# Side chains at the interface: a minibinder for a Nocardia DUF4254 protein

Target, a DUF4254 domain-containing protein from Nocardia terpenica (possibly one domain of it): MTAIDQYAAARTTTLFPATGTMVAALRGSMNVPLSPLTQAAYELASKYRELIRDPSANELIHAQIAEIEARIDQLVTTQLPRSAADQVPPTVGAVINSLAMLWPLAEWALQRHPSTDGRLHRVWFRLAEVHNLYSDFVSNDPMEPVQLPTWSVIEAMRRELEK

Starting binder, 71 residues: DDLEEEYEQALENYESDLRYLAEELDDIRRNADDDDEEEAPVEALIEIAADKAAELVQIFRRIRRERRRRR

Folding the sequences together gives this model.
């Protein structure tokens, strides 16, 4: 194992979680490592899960979401400020925020409705697209310019699934 | 053209698989006596859905790369 390989492995372990670890945090696993970033992702997905289960949730949950998203953005920026300047949108912080919305939506959709018209497929396809952006980032591959959904898009997709 | 046919076949299989998984999840919910018995089978079906979606996206990415090469 070369010195460059050892350096890259240490960096990956220290700075950004592997894709599987990040996904486990976003899905609510309590056995996931306790880095600041995985903790923030876990919290964010938990809040979006509340909103998806009960869309009448009040402004307090939205304020909590905004605070967590800001914390994720700061963690990402602090760890890679020079690298962030070299990356074309979407940023990895925005990718994590989108995954925190998409995982709860996709899981909710699969468990709630046996859809026959492609709406379930669209949700899972979007999740996989954004998941690939995160995988590209941690693999030091170029991230494809994929348009990330906003919460209003997620909310509209949820509403369509309820018919 | 061969890749586009592969995508269309994969899309049909994927939509059929997701419909089947949703029906299996509904069956699990109707037959479960408590929430703890639901957790492991549900996790397994969600993992299958994620794998199916990832396969489809990989084919789609290959199509987009091929179209970019033709410009």
């Amino acid at each position: 194992m070369t010195a460059i390989d050892q350096y890259a492995a240490a960096r990956t372990t220290t700075l950004f979680p592997a894709t599987g670890t990040m996904v486990a945090a976003l899905r609510g696993s309590m056995n996931v490592p306790l880095s600041p970033l995985t903790q923030a992702a876990y919290e964010l997905a938990s809040k979006y899960r509340e909103l998806i289960r009960d869309p009448s949730a009040n402004e307090l949950i939205h304020a909590q979401i905004a605070e967590i998203e800001a914390r994720i953005d700061q963690l990402v920026t602090t760890q890679l400020p020079r690298s962030a300047a070299d990356q074309v949108p979407p940023t990895v912080g925005a990718v994590i925020n989108s995954l925190a919305m998409l995982w709860p939506l996709a899981e909710w959709a699969l468990q709630r409705h046996p859809s026959t018209d492609g709406r379930l497929h669209r949700v899972w396809f979007r999740l996989a697209e954004v998941h690939n952006l995160y995988s590209d980032f941690v693999s030091n591959d170029p991230m494809e310019p994929v348009q990330l959904p906003t919460w209003s898009v997620i909310e509209a997709m949820r509403r369509e699934l309820e018919k | 053209d061969d890749l586009e046919e592969e995508y269309e076949q994969a899309l049909e299989n994927y939509e059929s698989d997701l419909r089947y998984l949703a029906e299996e999840l509904d069956d699990i919910r109707r037959n479960a006596d408590d929430d703890d018995e639901e957790e492991a089978p549900v996790e397994a079906l969600i993992e299958i859905a994620a794998d199916k979606a990832a396969e489809l996206v990989q084919i789609f990415r290959r199509i987009r790369r091929e179209r970019r090469r033709r410009r």

The site is mostly helical. It includes the target's Trp103 to Gln111, a loop around Pro114, and the stretch from Gly118 to Asp136 that carries His121, Trp124 and Phe125. Arg27 lies at one edge and Glu144 at another. The binder meets this surface with two helices: helix 1 runs past the target's His121 and Gln111, while helix 2 reaches from Arg27 across Trp124 to Glu144.

All structures and outcomes here are a model's predictions, and none is a laboratory measurement. Each design makes one or two swaps in the running best, initially the starting binder, and is compared with it.

## 1. Y14F and V42T

The binder's Tyr14, in helix 1, rests against the target's His121 and hydrogen-bonds to its backbone. Val42, in helix 2, touches the target's Gln111. The design with both swaps is inferior by the score, and the model cannot place it reliably. Phenylalanine lacks tyrosine's hydroxyl, and threonine makes a hydrophobic contact more polar, so either could be responsible. The starting binder remains the running best.

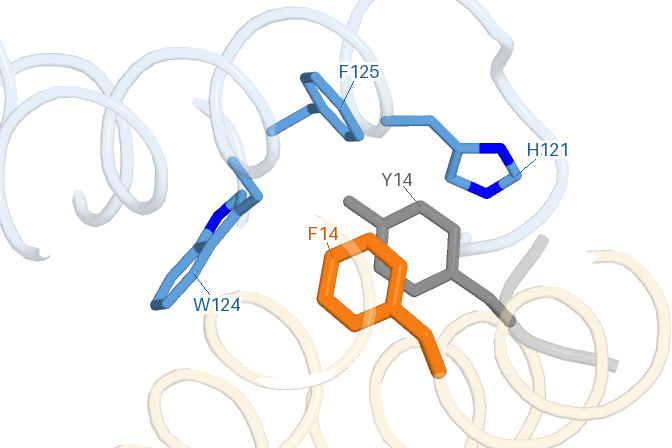
Y14F beside the target's His121, Trp124 and Phe125, with the old side chain in gray, the new one in orange and target residues in blue. Only one of the repeated predictions is pictured each time, with dashes for its possible hydrogen bonds; a bond that most other predictions lack is treated as absent in the text.

## 2. Y14H and A50F

Tyr14, the partner of the target's His121, now becomes histidine, while helix 2's Ala50, which only grazes the target's Trp103 and Trp124, becomes phenylalanine. By the model, this design is more likely to bind.

His14 stays against His121 without the backbone hydrogen bond, and the binder's Ile46 loses contact with the target's Glu107. Phe50 reaches the target's Trp103, Trp124, Leu127, Ala128 and His131. Its ring plausibly fills a largely hydrophobic hollow that alanine leaves empty, though this pairing cannot assign the credit. Both swaps are carried forward.

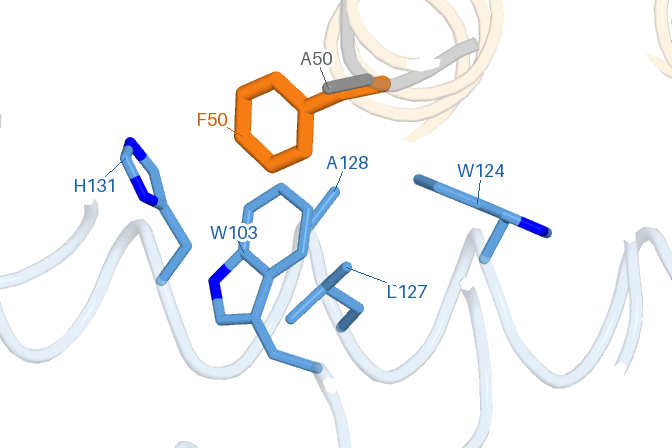
A50F among the target's Trp103, Trp124, Leu127, Ala128 and His131.

## 3. D26Q and F60Y

In the binder, Asp26 of helix 1 lies against the target's His113, and Phe60 of helix 2 against Phe125. The swaps leave the score about level. Gln26 only brushes the target's Gln111, Arg112 and His113, while Tyr60 keeps the Phe125 contact, presumably because the aromatic ring is preserved. Neither is kept.

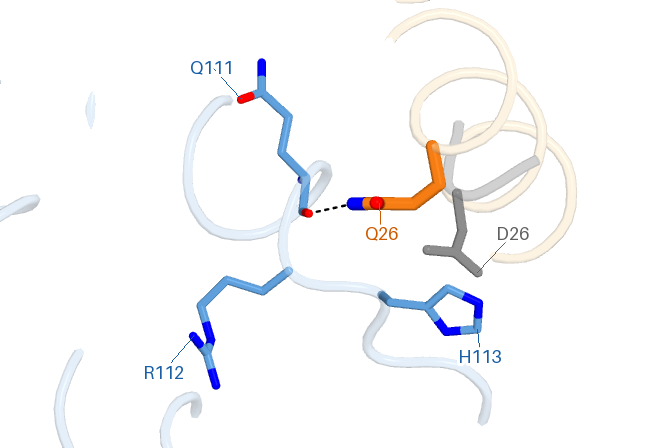
D26Q near the target's Gln111, Arg112 and His113.

## 4. I46D and R64K

Both positions are in helix 2, where Ile46 touches the target's Arg27 and Trp124, and Arg64 forms a salt bridge with its Glu144. This design is far less likely to bind, by the model, which finds no dependable arrangement for it. Lysine retains the positive charge, whereas aspartate puts a charge beside a tryptophan ring. That makes I46D the likelier culprit, although the two are not separated here. Both are dropped.

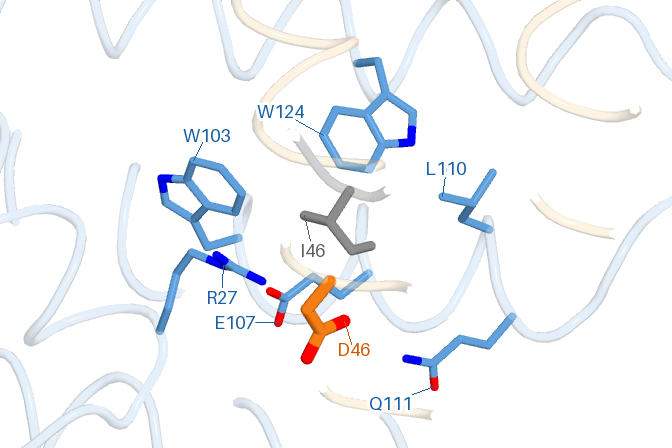
I46D, laid onto the earlier design's pose, with the target's Arg27, Trp103, Glu107, Leu110, Gln111 and Trp124.

## 5. E15I and I46F

Glu15, in the binder's helix 1, leans on the target's His121, and Ile46 sits against its Arg27 and Trp124. The score rates the new design superior.

Ile15 touches the target's Gly118 as well as His121. Phe46 keeps isoleucine's partners and adds Glu107, Leu110 and Gln111. Elsewhere, the binder's Leu21 meets the target's Leu110, and Arg64 hydrogen-bonds to the backbone of its Pro145. Both swaps add nonpolar surface at the interface, which may explain the gain, and both join the running best.

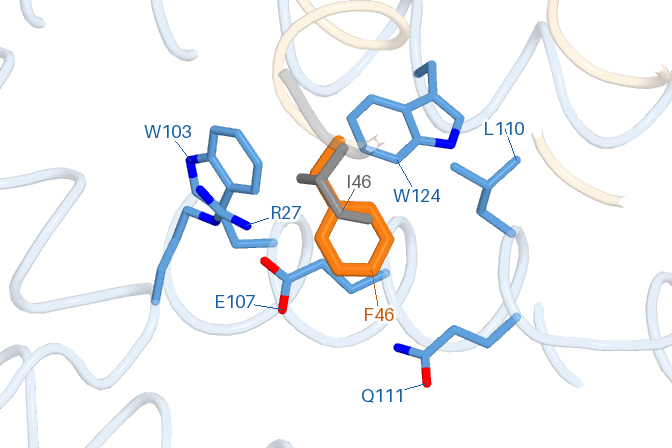
I46F with the target's Arg27, Trp103, Glu107, Leu110, Gln111 and Trp124.

## 6. A53M and R61E

Helix 2's Ala53 sits against the target's Trp124, and its Arg61 makes salt bridges with the target's Asp136 and Glu144. The result is far inferior by the score, with no trustworthy placement. Methionine may be too long for the space beside Trp124, and glutamate would turn attraction to an acidic patch into repulsion. Either might suffice, and neither swap survives.

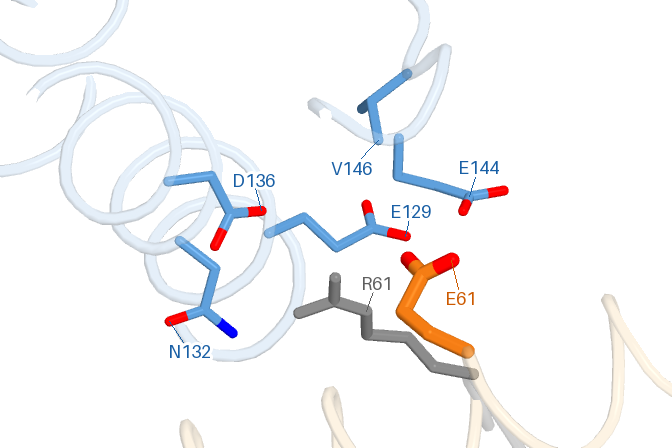
R61E near the target's Glu129, Asn132, Asp136, Glu144 and Val146.

## 7. F46I and F50A

These swaps restore the binder's original residues. Phe46 spans the target's surface from Arg27 to Trp124, and Phe50 sits between Trp103, Trp124 and their neighbours. By the model, binding becomes far less likely, and the complex is left uncertain.

Together the rings appear to form the core of the interface. The starting binder has a modelled pose without them, so their importance may depend partly on the swaps since made at positions 14 and 15. Both phenylalanines stay.

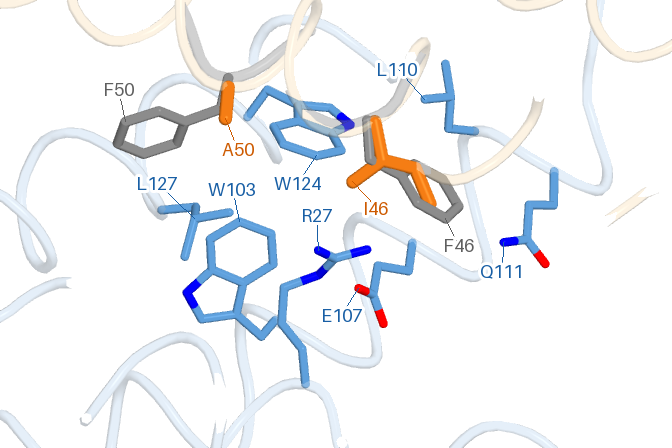
F46I and F50A with the target's Arg27, Trp103, Glu107, Leu110, Gln111, Trp124 and Leu127.

## 8. L25K and R68Y

The binder's Leu25, in helix 1, lies against the target's Leu110 and Gln111. Arg68, near the end of helix 2, has only a faint contact with the target's Glu144. This pair is far inferior by the score and yields no reliable complex. Pressing a charged lysine against Leu110 seems costlier than altering a marginal contact, but R68Y is not ruled out. The running best stands.

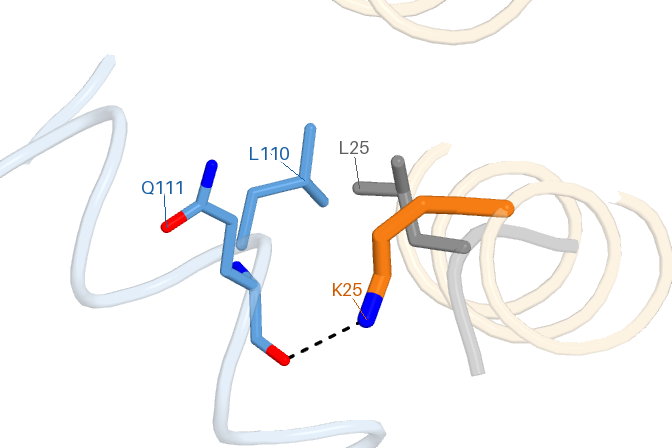
L25K beside the target's Leu110 and Gln111.

## 9. F50S

Only the binder's Phe50 changes, giving up the ring that meets the target's Trp103, Trp124, Leu127, Ala128 and His131. The model finds this design far less likely to bind and cannot settle on its position. As a lone swap, it shows that position 50 matters in its own right: a small, polar serine probably leaves the hollow unfilled. Phe50 is retained.

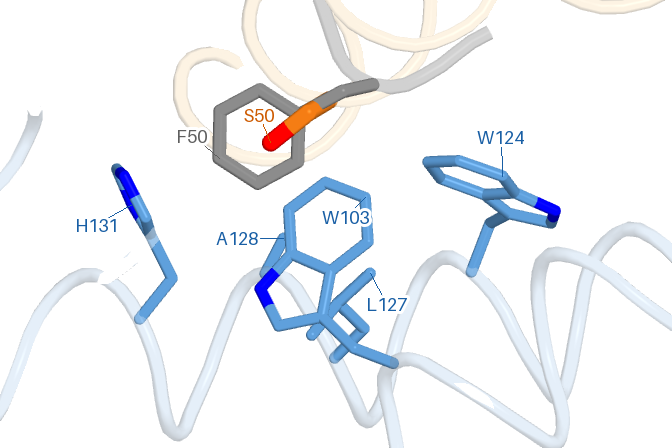
F50S among the target's Trp103, Trp124, Leu127, Ala128 and His131.

## 10. F46D

The binder's Phe46 contacts the target's Arg27, Glu107, Leu110, Gln111 and Trp124. With aspartate there, the design is far inferior by the score, and its placement is again unresolved. Arg27 might seem to invite an acid, but Glu107 is also close, and Leu110 and Trp124 offer a charge little compensation. The position appears to need hydrophobic bulk, consistent with design 4, and phenylalanine stays.

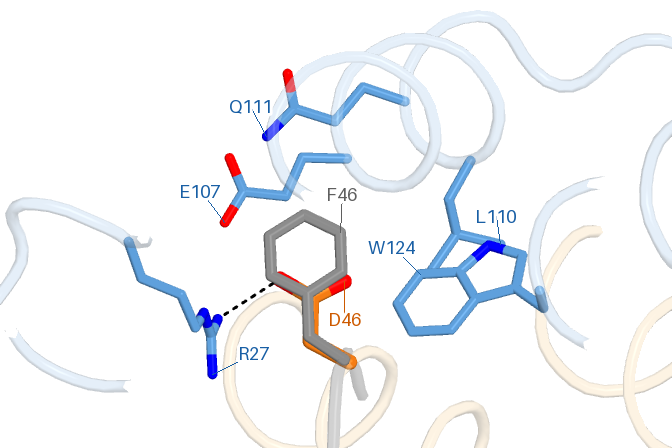
F46D with the target's Arg27, Glu107, Leu110, Gln111 and Trp124.

## 11. L25V and R29K

In helix 1, Leu25 touches the target's Leu110 and Gln111, while Arg29 hydrogen-bonds to the backbone of Gln111. Making both side chains smaller gives a design more likely to bind, by the model.

Val25 keeps leucine's partners and, unlike the lysine of design 8, stays nonpolar. Lys29 hydrogen-bonds to Gln111 as well. The salt bridge to the target's Arg27 passes from the binder's Glu43 to Glu47. These similar contacts do not clearly explain the gain. Both swaps are carried forward.

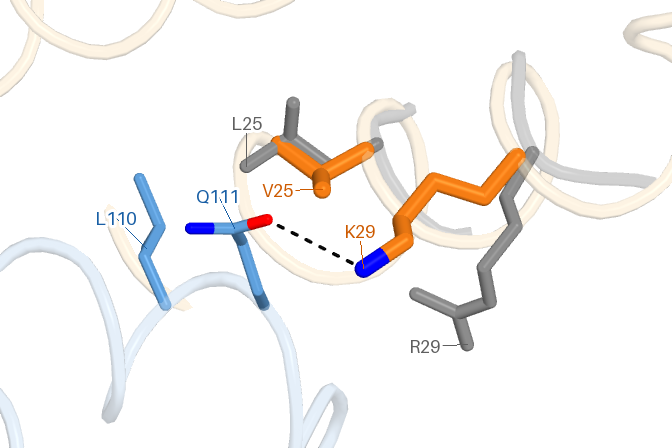
L25V and R29K beside the target's Leu110 and Gln111.

## 12. A53S

This swap adds a hydroxyl to the binder's Ala53, which rests on the target's Trp124. The design comes out superior by the score.

Ser53 still touches Trp124, and the new contacts appear farther along helix 2. The binder's Val57 meets the target's Asn132, and Gln58 and Arg61 hydrogen-bond to it, while Glu47 loses its salt bridge to Arg27. Serine may shift the helix subtly while remaining small enough to fit, as the methionine of design 6 perhaps is not. This becomes the running best.

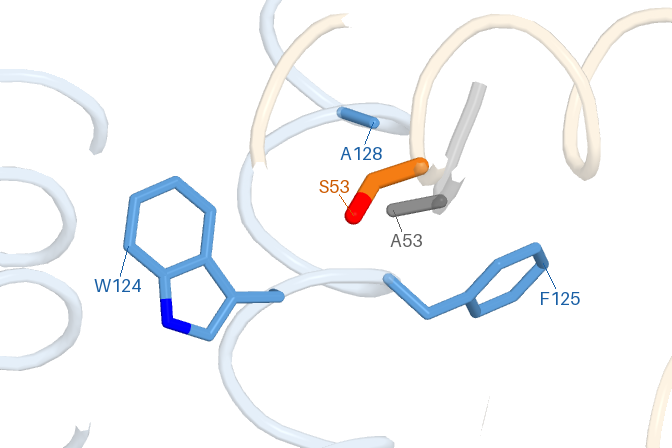
A53S near the target's Trp124, Phe125 and Ala128.

## 13. E47S

Glu47, in the binder's helix 2, is now only loosely in touch with the target's Arg27. With serine there, the design is about as likely to bind, by the model. Ser47 hydrogen-bonds to Arg27, but such a bond at the edge of a site competes with water and may add little. The swap is not kept.

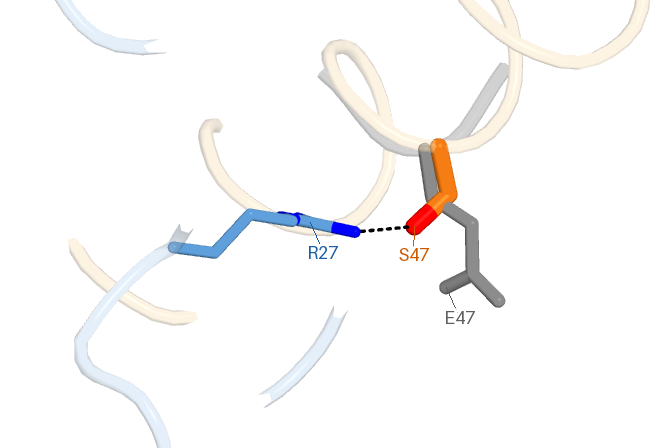
E47S beside the target's Arg27.

## 14. D36G

The binder's Asp36, early in helix 2, has no consistent contact with the target. The score is essentially unchanged. Gly36 finds no steady partner either, so this position seems to contribute little to the interface. The running best keeps aspartate.

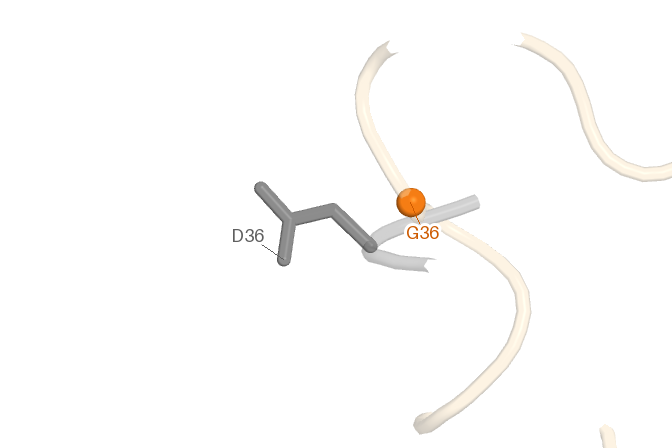
D36G, with no target residue close enough to be drawn.

## 15. E43P and L45G

Helix 2's Glu43 makes a backbone hydrogen bond and a salt bridge with the target's Arg27, though it also sits near the like-charged Glu107. Leu45 just reaches the target's Leu110. By the model, this design is far less likely to bind, and no convincing pose emerges.

Proline lacks the backbone NH that helices use for hydrogen bonding, and glycine adds flexibility. Besides removing the salt bridge, the pair may therefore destabilize the helix just ahead of Phe46. Both are discarded.

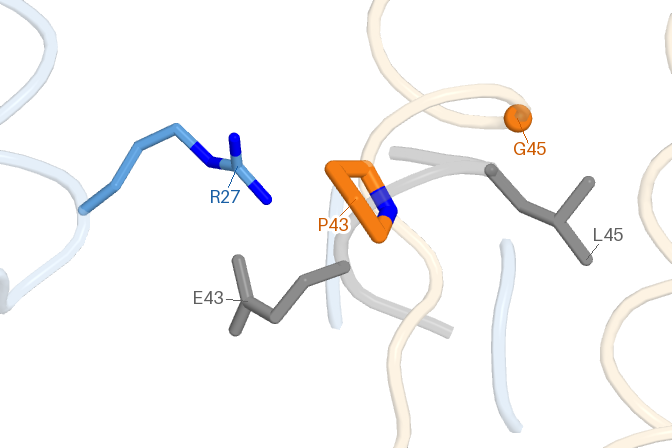
E43P and L45G with the target's Arg27.

## 16. L11F and I15Y

Leu11 and Ile15, a turn apart on the binder's helix 1, both touch the target's His121. Making them aromatic gives a design that is inferior by the score.

Phe11 keeps the His121 contact. Tyr15 touches the target's Asp117, Gly118 and His121 and hydrogen-bonds to the backbone of Thr116, while the binder's Arg61 loses its hydrogen bond to Asn132. The larger rings may nudge the binder out of position, but the contacts give no clear answer. Extra contacts evidently need not improve a design, and neither swap is kept.

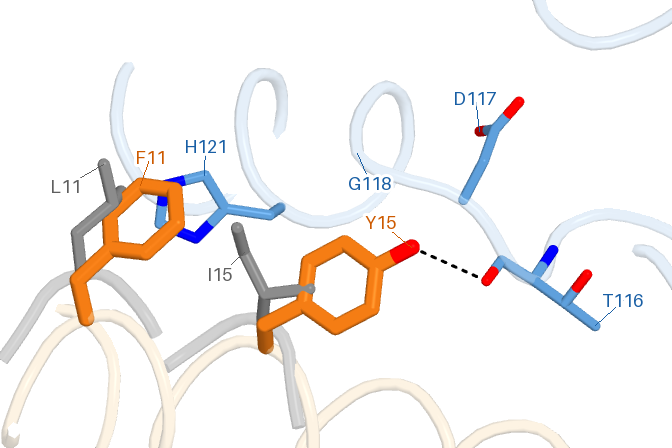
I15Y and L11F near the target's Thr116, Asp117, Gly118 and His121.

## 17. E47S and F60Y

Two earlier swaps are combined in helix 2, at Glu47, which skims the target's Arg27, and at Phe60, which lies on its Phe125. The model rates binding about as likely as before. Ser47 hydrogen-bonds to Arg27 and Tyr60 stays on Phe125, while the binder's Val57 contact and Arg61 hydrogen bond with the target's Asn132 disappear. These changes may be minor or may offset each other. The running best is unchanged.

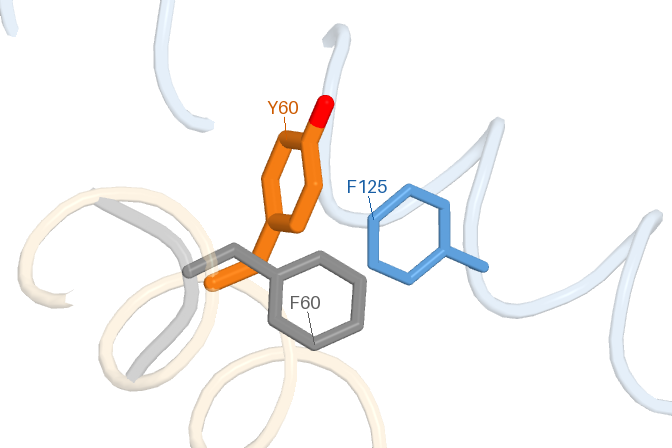
F60Y beside the target's Phe125.

## What this target wants from a binder

The overall best is design 12, carrying Y14H, E15I, L25V, R29K, I46F, A50F and A53S. By the model, it is far more likely to bind than the starting binder, and its interface is predicted with confidence.

Final binder: DDLEEEYEQALENHISDLRYLAEEVDDIKRNADDDDEEEAPVEALFEIAFDKSAELVQIFRRIRRERRRRR

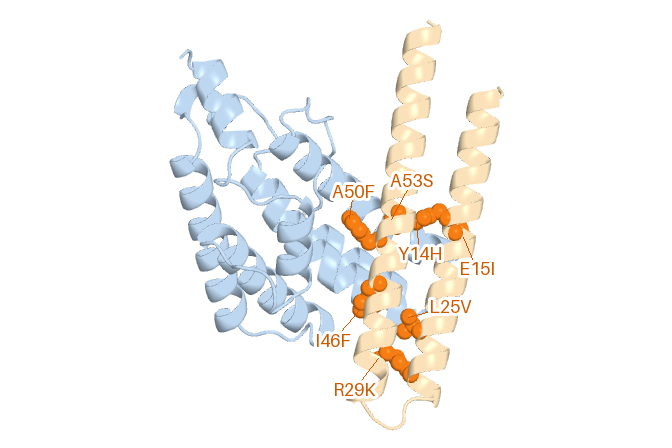
The final complex, with the target in pale blue, the binder in pale orange and the side chains that differ from the start as orange spheres.

Above all, the predictions favor large hydrophobic side chains at binder positions 46 and 50, with phenylalanine the best tried at each. One covers the target's Leu110 and Trp124, and the other sits among Trp103, Trp124 and Leu127. A small residue, serine in preference to alanine, suits position 53. Farther along, the binder's Leu56, Val57 and an aromatic ring at 60 cover the target's Phe125. Gln58 and Arg61 hydrogen-bond to its Asn132, and Arg61 and Arg64 supply positive charge for its Asp136 and Glu144.

On helix 1, the favored design surrounds the target's His121 with Leu11, His14, Ile15 and Leu18, with His14 hydrogen-bonding to it in the final model. A compact nonpolar residue at 25 meets the target's Leu110, and a hydrogen-bond donor at 29 meets Gln111. Binder positions 36 and 47 tolerate the swaps tried.

The clearest things to avoid, according to the predictions, are aspartate at 46 and serine at 50. Paired swaps also caution, less conclusively, against methionine at 53, an acid at 61, lysine at 25, aromatic rings at 11 and 15, and proline or glycine just before Phe46.